Engineering an antibody Fv against a LysR family regulator

The antibody in this example covers a largely hydrophobic surface, formed by helices and their adjoining loops, on a LysR family transcriptional regulator from Bacteroidota. All structures and outcomes here are computed predictions, and real binding may differ.

Target sequence: MGYQIEFRHLKYFKVLAEELKFRTAAEKLFISQPDLTRQIKQMEDIFMVTLFNRSKRKVELTNAGNYHGGG

Starting Fv: VH: QVQLVQSGAEVKKPGSSVKVSCKASGGSLFFYTISWVRQAPGQGLEWMGWIIPFLGLTNYAQKFQGRVIITADESSNTAYMELNSLKSEDTAVYYCAKINTYSKKGKGKTNVIVLEIWGQGTMVTVSS VL: DIVLTQTPLSLPVSLGDQASISCRSSQSLLHSNGNTYLHWYLQKPGQSPKLLIYKVSNRASGVPDRFSGSGSGTDFTLKISRVEAEDLGVYFCSQTLENNTVTFGAGTKLELK

Predicted starting complex, target first:
């Protein structure tokens, strides 16, 4: 059974892109941090892109992760 | 299955713009990654960029940054590639292609990203 | 950007010959997930490109077993054990290591002597 993209994934992406911290974004979304991490990785796997650069204490958007408001 | 049908051939003058369409059938392109690739006559393949309509994200090859605009319209299930400030060197066949991603059952590391479904191509000729 | 260098650019053959095409990458195509994102396409005259091999050595659906891919890191090879007429055309290597940015080699034209 394959995983499907849902509109909640867009919401999760947008909040994380604003917060750039998994814990803070998870708090705003009222979900656990592990759940947010899993959902973002699932989305990145489905599209085969890296949307967020993650270091030990930093999360940054990649060039591909920048939002352009496409059509 | 998914099919991609592109708009017809165009003849353009230098300095103008062209907008090529790529209509999907058999699925919603909103959830796909659509790439654009061109090929000048007798030459190789040149990747131009992609769009992920679901995320509103685009990524352009450096050579085309500033001249190319890739968009998608969910209601018409159509992606577009617009190339501005055309030169004779832009004479080429322009392809859209869908990136396929699939997992084999029971093997989470088998996802593959390839241009598996291609449109038929659109010839754009730039001449004075 | 990742650069792919194909050799030779033109490969004249007789039907039944073995053919070998090289692709070299300016950097390793090995991903941290253990996959190597090097692919091969065939473009027959007048047609759109068609996927031949993905992730170094996996044949796409319907691709005959006379096609084989090998290599690792930066050096890759496509072999055709017995060239047939339908194999003629231009072969491109391609990489999709990061963020679906796609790079193609310049192509190798497989043509009759």
């Amino acid at each position: 059974m394959g995983y499907q993209i849902e509109f909640r994934h867009l919401k999760y992406f947008k909040v994380l892109a604003e917060e750039l911290k998994f814990r803070t974004a998870a708090e705003k979304l009222f979900i656990s941090q592990p759940d947010l991490t899993r959902q973002i990785k699932q989305m990145e796997d489905i599209f085969m892109v890296t949307l967020f650069n993650r270091s030990k204490r930093k999360v940054e958007l990649t060039n591909a992760g920048n939002y352009h408001g496409g059509g | 299955q998914v099919q991609l049908v592109q708009s017809g051939a165009e003849v353009k003058k230098p300095g103008s713009s062209v907008k090529v369409s790529c209509k999907a059938s058999g699925g919603s392109l909103f959830f796909y990654t659509i790439s654009w690739v061109r090929q000048a006559p007798g030459q190789g393949l040149e990747w131009m960029g992609w769009i992920i309509p679901f995320l509103g994200l685009t990524n352009y090859a450096q050579k085309f940054q500033g001249r190319v605009i890739i968009t998608a319209d969910e209601s018409s299930n159509t992606a577009y590639m617009e190339l501005n400030s055309l030169k004779s060197e832009d004479t080429a066949v322009y392809y859209c292609a869908k990136i396929n991603t699939y997992s084999k059952k029971g093997k989470g590391k088998t996802n593959v990203i390839v241009l598996e479904i291609w449109g038929q191509g659109t010839m754009v000729t730039v001449s004075s | 950007d990742i650069v792919l260098t194909q050799t030779p650019l033109s490969l004249p053959v007789s039907l039944g010959d073995q053919a070998s095409i090289s692709c070299r990458s300016s950097q390793s195509l090995l991903h941290s997930n253990g996959n190597t994102y090097l692919h091969w396409y065939l473009q027959k005259p007048g047609q759109s490109p068609k996927l031949l091999i993905y992730k170094v050595s996996n044949r796409a659906s319907g691709v005959p077993d006379r096609f084989s891919g090998s290599g690792s890191g930066t050096d890759f090879t496509l072999k055709i054990s017995r060239v047939e007429a339908e194999d003629l055309g231009v072969y491109f290597c391609s990489q999709t290591l990061e963020n679906n940015t796609v790079t193609f080699g310049a192509g190798t034209k497989l043509e009759l002597k």

Numbering runs sequentially along each chain, with no antibody scheme applied. Antibody residues are labelled heavy or light, and unlabelled residues belong to the target. At the outset, heavy F54, heavy L55 and heavy L57 of CDR-H2 lie across a patch that includes L10, F13, M43 and F47. CDR-H3 and CDR-L1 meet M48, while CDR-L3 hydrogen bonds to the neighbouring backbone. Each variant is made from, and compared with, the best design so far, called the parent.

1. Heavy F54S, heavy N111D and light N100D together rank worse than the starting design. In the parent, the heavy F54 ring lies against I5, L10 and F47, heavy N111 meets M48, and light N100 bonds to the F47 backbone. The variant cannot be placed reliably, so lost hydrophobic contact is only a plausible cause.

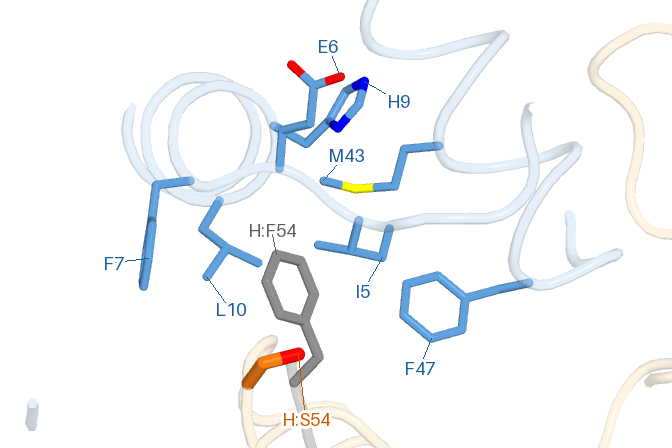
Heavy F54S near I5, L10 and F47, with the old side chain gray, the new one orange and target residues blue. These views use one predicted model apiece and draw its polar contacts as dashes; the text goes by what most predictions agree on, which may be fewer bonds.

2. With heavy L57V, heavy I113Q and light N99D, the modelled interface improves, and this variant becomes the parent. The valine retains F13, G65 and Y67, and the aspartate preserves a hydrogen bond to the T50 backbone. The glutamine still rests against M48, but its amide also bonds to the F47 backbone, which isoleucine cannot do. That bond may explain the gain, although no substitution is tested alone.

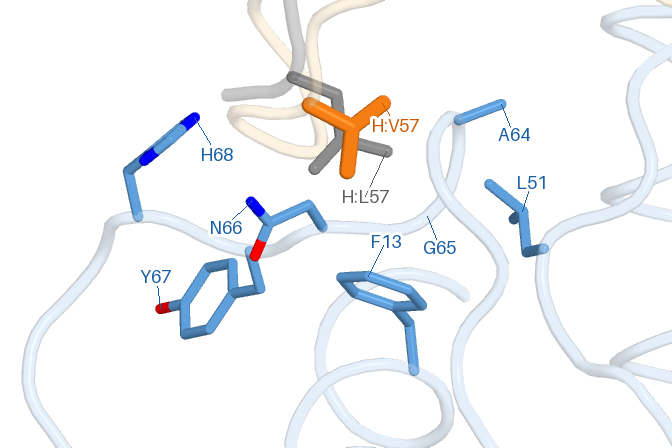
Heavy L57V beside F13, G65, N66 and Y67.

3. The combination of heavy V57F, heavy S103T and light D99L is predicted to be deleterious. The phenylalanine meets L51 and A64 instead of the valine's partners, and the threonine leans on Y3. The leucine trades the T50 hydrogen bond for contact with M48 and V49, and light N100 loses its bond to F47. The new contacts apparently fail to repay these losses.

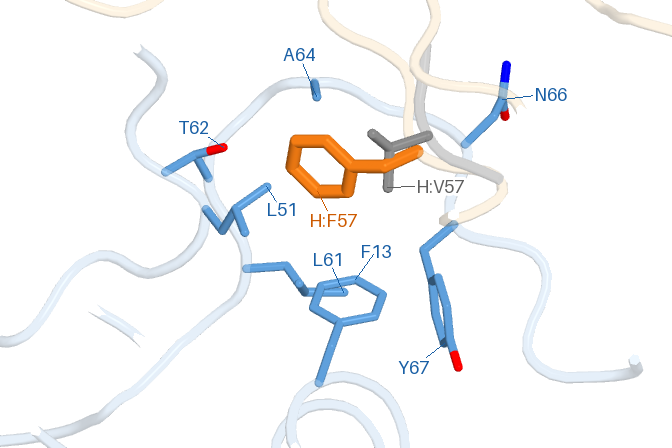
Heavy V57F among F13, L51, A64 and Y67.

4. A variant bearing heavy L55G, heavy G56H and heavy T58R ranks far worse. Glycine removes the side chain that covers F13, M43 and F47, while the other substitutions add bulk at positions that only skirt the target near N66. No dependable binding geometry emerges, perhaps because the hydrophobic patch is left unfilled or the loop changes shape.

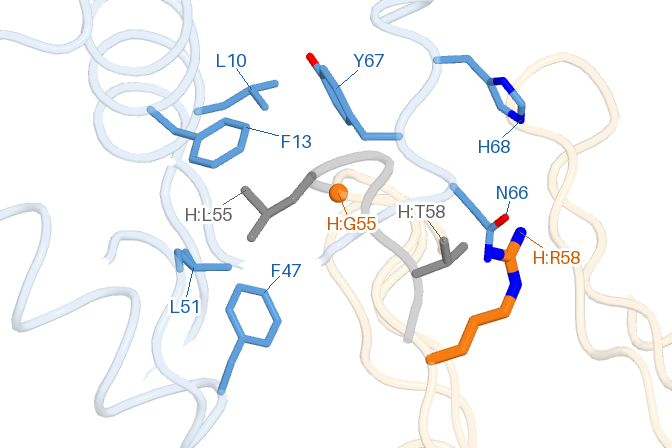
Heavy L55G and heavy T58R with F13, F47, N66 and Y67.

5. Heavy F54T, heavy L55Y and light D99R are expected to hurt severely. The parent uses these positions for nonpolar contact around L10, F13 and F47 and for the T50 backbone bond. The variant's contacts are uncertain, but hydroxyl groups are costly to bury, and a long, positive arginine is unlikely to reproduce the aspartate's bond.

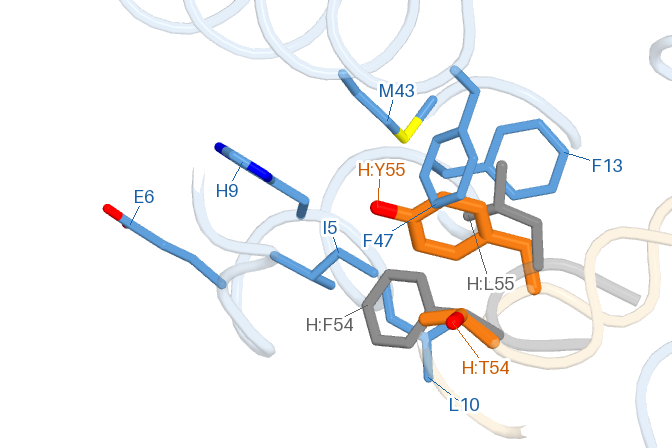
Heavy L55Y and heavy F54T near L10, F13, M43 and F47.

6. Given heavy L55F, heavy G56L and light N100S, the Fv underperforms in silico. The phenylalanine keeps the old partners and adds H9 and L10, heavy L56 forms a main-chain hydrogen bond with H68, and the serine maintains the bond to F47. However, heavy F31 leaves I5 and heavy F54 leaves F47, suggesting that the added bulk displaces other binding residues.

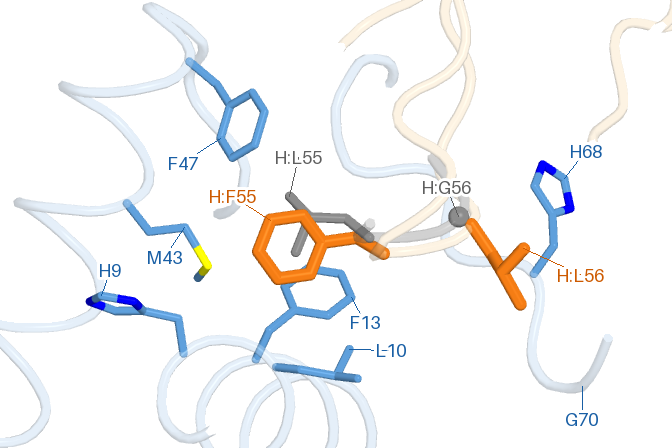
Heavy L55F and heavy G56L with H9, L10, F13 and H68.

7. The modelled interface deteriorates sharply with heavy F54D, heavy G108Q and heavy N111F. Aspartate puts a charge where the parent meets nonpolar I5, L10 and F47, and phenylalanine cannot make the hydrogen bond from heavy N111 to the D45 backbone. Heavy G108 merely grazes Y3. Either lost interaction could matter, but the new complex is too uncertain to tell.

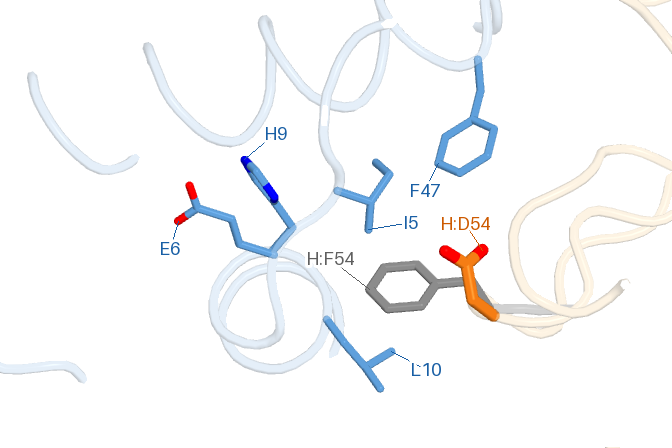
Heavy F54D near I5, L10 and F47, with the variant superimposed on the parent's pose.

8. Pairing heavy T101L with heavy K109Y is predicted to be deleterious. Both original residues make only glancing contact, whereas the leucine reaches F47 and M48 and the tyrosine lies against M1. These added contacts do not explain the decline.

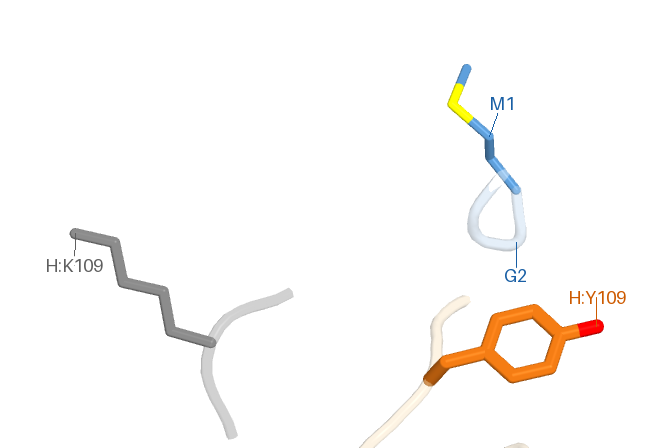
Heavy K109Y beside M1 and G2, with the parent superimposed on the new pose.

9. Heavy T33I with heavy L55N ranks far worse. Heavy T33 only brushes F47 in the parent, while heavy L55 sits against F13, M43 and F47. The variant has no trustworthy placement. Since asparagine is close to leucine in size, its polarity is a likely liability among these side chains.

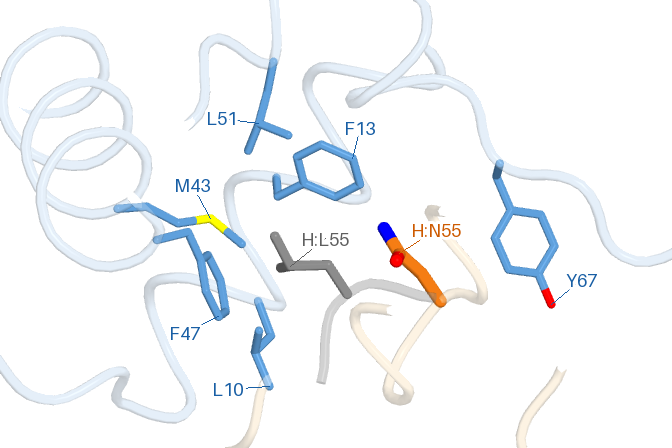
Heavy L55N among L10, F13, M43 and F47.

10. Heavy W50Y, heavy F54L and heavy N111L underperform badly in silico. They shrink the ring facing V49 and A64, shorten the side chain facing I5, L10 and F47, and remove the amide that bonds to D45. The new contacts cannot be assigned, but hydrophobic character alone seems insufficient to preserve the fit.

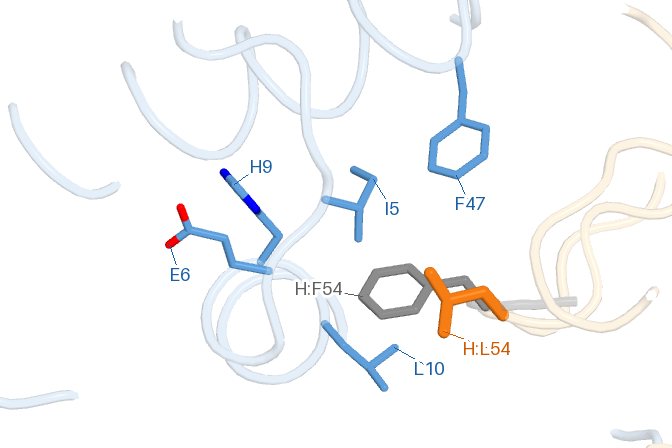
Heavy F54L near I5, H9, L10 and F47.

11. The pair heavy S103A and light Y37I is predicted to be roughly neutral, and the parent is retained. The alanine gives up faint contact with M1 and Y3, and the isoleucine no longer reaches M48. Light H31 now meets M48 and heavy Q113 settles against F47, which may compensate.

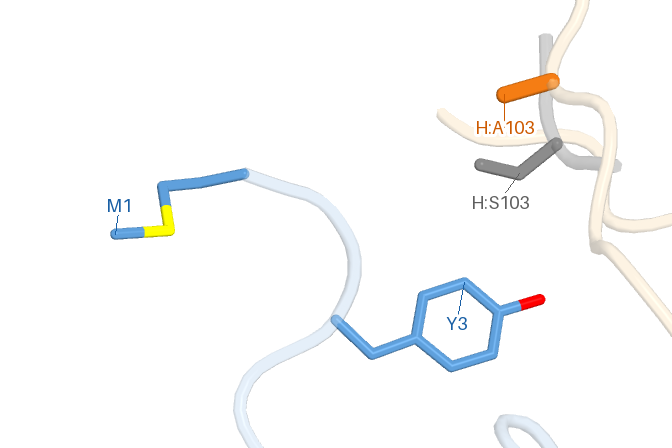
Heavy S103A with M1 and Y3.

12. Introducing heavy L55W, heavy K109R and light N100M is expected to hurt greatly. Tryptophan may be too large for the leucine's place against F13, M43 and F47, and methionine lacks the polar group that bonds to the F47 backbone. Heavy K109 is peripheral in the parent. Without a credible model of the complex, the cause remains open.

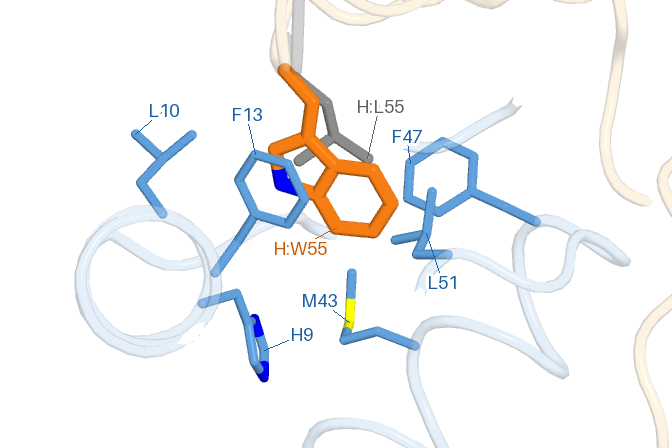
Heavy L55W among L10, F13, M43 and F47.

13. With heavy F54M and light T96N, the Fv outperforms the parent in silico and replaces it. Methionine keeps the ring's contacts with I5, L10 and F47, and the asparagine just reaches M48. Heavy L55 gains L10 and heavy Q113 bonds to the I46 backbone, though some contacts lapse, including that of heavy V57 with F13. A long, flexible, unbranched side chain may fill this site while letting its neighbours adjust.

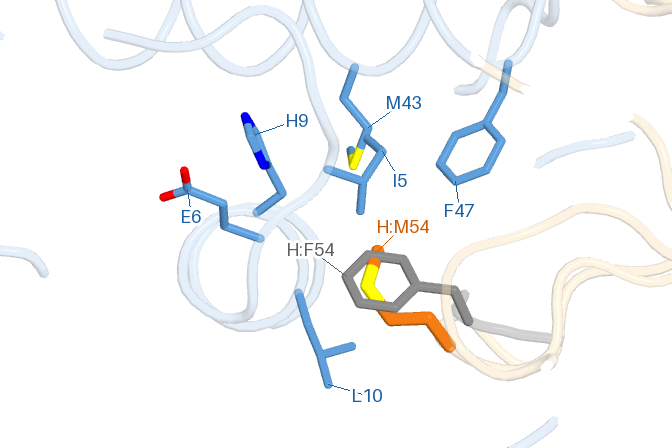
Heavy F54M near I5, L10, M43 and F47.

14. Light Y37V, light N96Y and light D99L are predicted to be strongly deleterious. The parent residues line M48, V49 and T50, and none of their replacements holds a persistent contact. The T50 hydrogen bond disappears, as does a main-chain bond between light N100 and M48. The light chain appears to lose much of its hold on this loop.

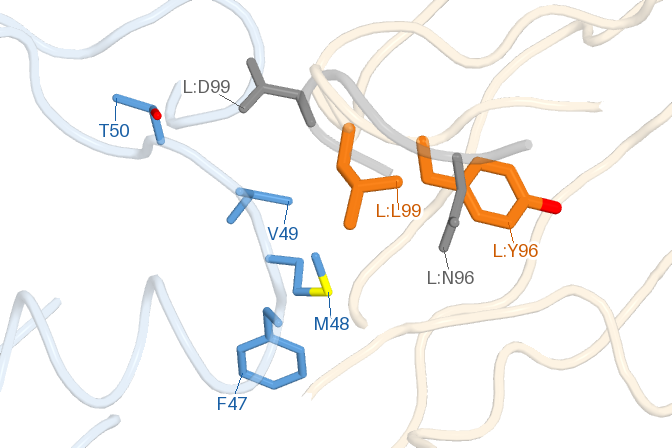
Light D99L and light N96Y beside F47, M48, V49 and T50.

15. Heavy T33I, heavy S103E and heavy G108K rank better and are carried forward. Isoleucine turns a marginal approach to F47 into nonpolar packing, while neither charged residue engages the target consistently. Heavy W50 regains A64 and heavy V57 regains F13, although heavy L55 and heavy Q113 no longer rest on F47. The isoleucine is a plausible contributor, and its acceptance here points to heavy L55N as the likelier problem in variant 9.

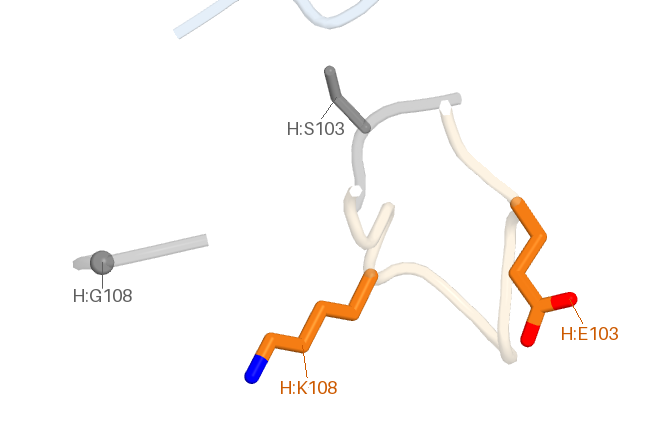
Heavy S103E and heavy G108K, with the parent superimposed on the new pose and no target residue near enough to draw.

16. Under heavy I52V, light N96D and light D99E, the modelled interface deteriorates greatly. Valine trims a side chain that contacts F47, aspartate adds charge near M48, and glutamate lengthens the residue bonded to T50. The variant cannot be positioned with confidence, hinting that even conservative changes can upset spacing or charge here.

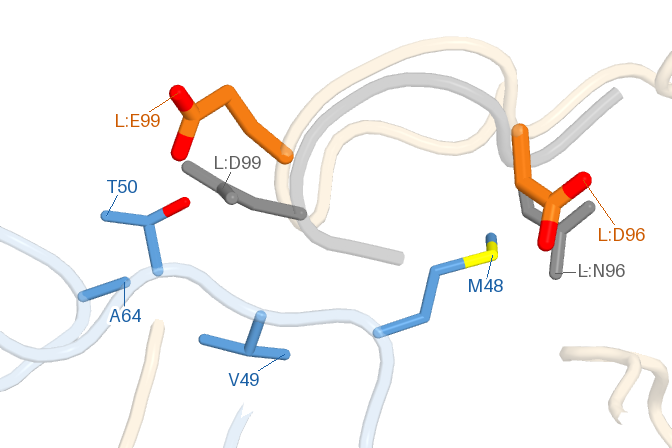
Light D99E and light N96D near M48, V49 and T50, with the variant superimposed on the parent's pose.

17. Heavy N100L with heavy K109Y ranks about level with the parent, which is kept. Heavy position 100 has no lasting target contact before or after, and the tyrosine lies against Y3 as the lysine does. A new contact between heavy Y102 and I46 brings no evident advantage.

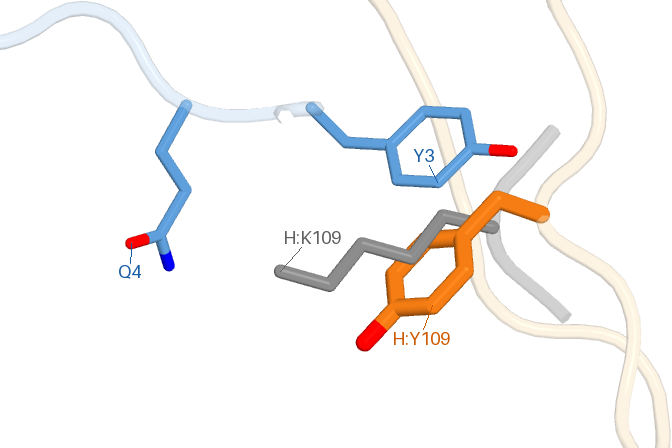
Heavy K109Y beside Y3 and Q4.

The best design is variant 15, which ranks far better than the start and has an interface predicted with moderate confidence. Its heavy chain carries T33I, F54M, L57V, S103E, G108K and I113Q, and its light chain carries T96N and N99D.

Final Fv: VH: QVQLVQSGAEVKKPGSSVKVSCKASGGSLFFYIISWVRQAPGQGLEWMGWIIPMLGVTNYAQKFQGRVIITADESSNTAYMELNSLKSEDTAVYYCAKINTYEKKGKKKTNVQVLEIWGQGTMVTVSS VL: DIVLTQTPLSLPVSLGDQASISCRSSQSLLHSNGNTYLHWYLQKPGQSPKLLIYKVSNRASGVPDRFSGSGSGTDFTLKISRVEAEDLGVYFCSQNLEDNTVTFGAGTKLELK

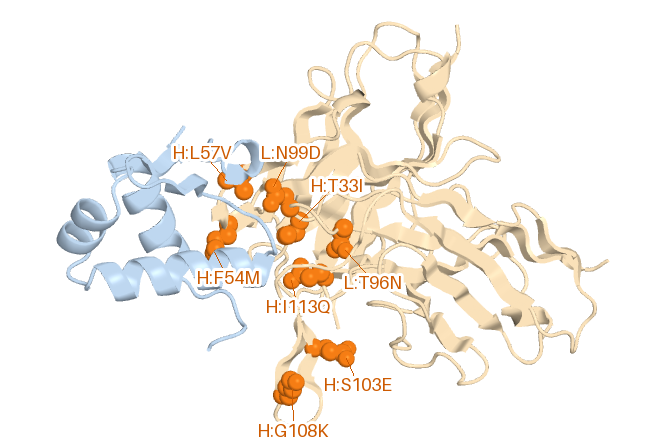
The final complex, with the target pale blue, the antibody pale orange and side chains that differ from the start shown as orange spheres.

Against this target, the predictions favor nonpolar side chains of moderate size over the hydrophobic patch: methionine at heavy 54 against I5, L10 and F47, leucine at heavy 55 against L10, F13, M43 and L51, and valine at heavy 57 beside F13. Isoleucines at heavy 33 and heavy 52 meet F47, and the large ring of heavy W50 covers V49 and A64.

Along the backbone from I46 to T50, they favor polar partners of suitable length, namely heavy Q113, light D99 and light N100, with light H31 and light Y37 against the M48 side chain. The changes to avoid are small polar or charged residues at heavy 54, glycine, asparagine or aromatics at heavy 55, phenylalanine at heavy 57, and nonpolar or longer residues at light 99. Because every variant combines substitutions, each of these preferences remains an inference.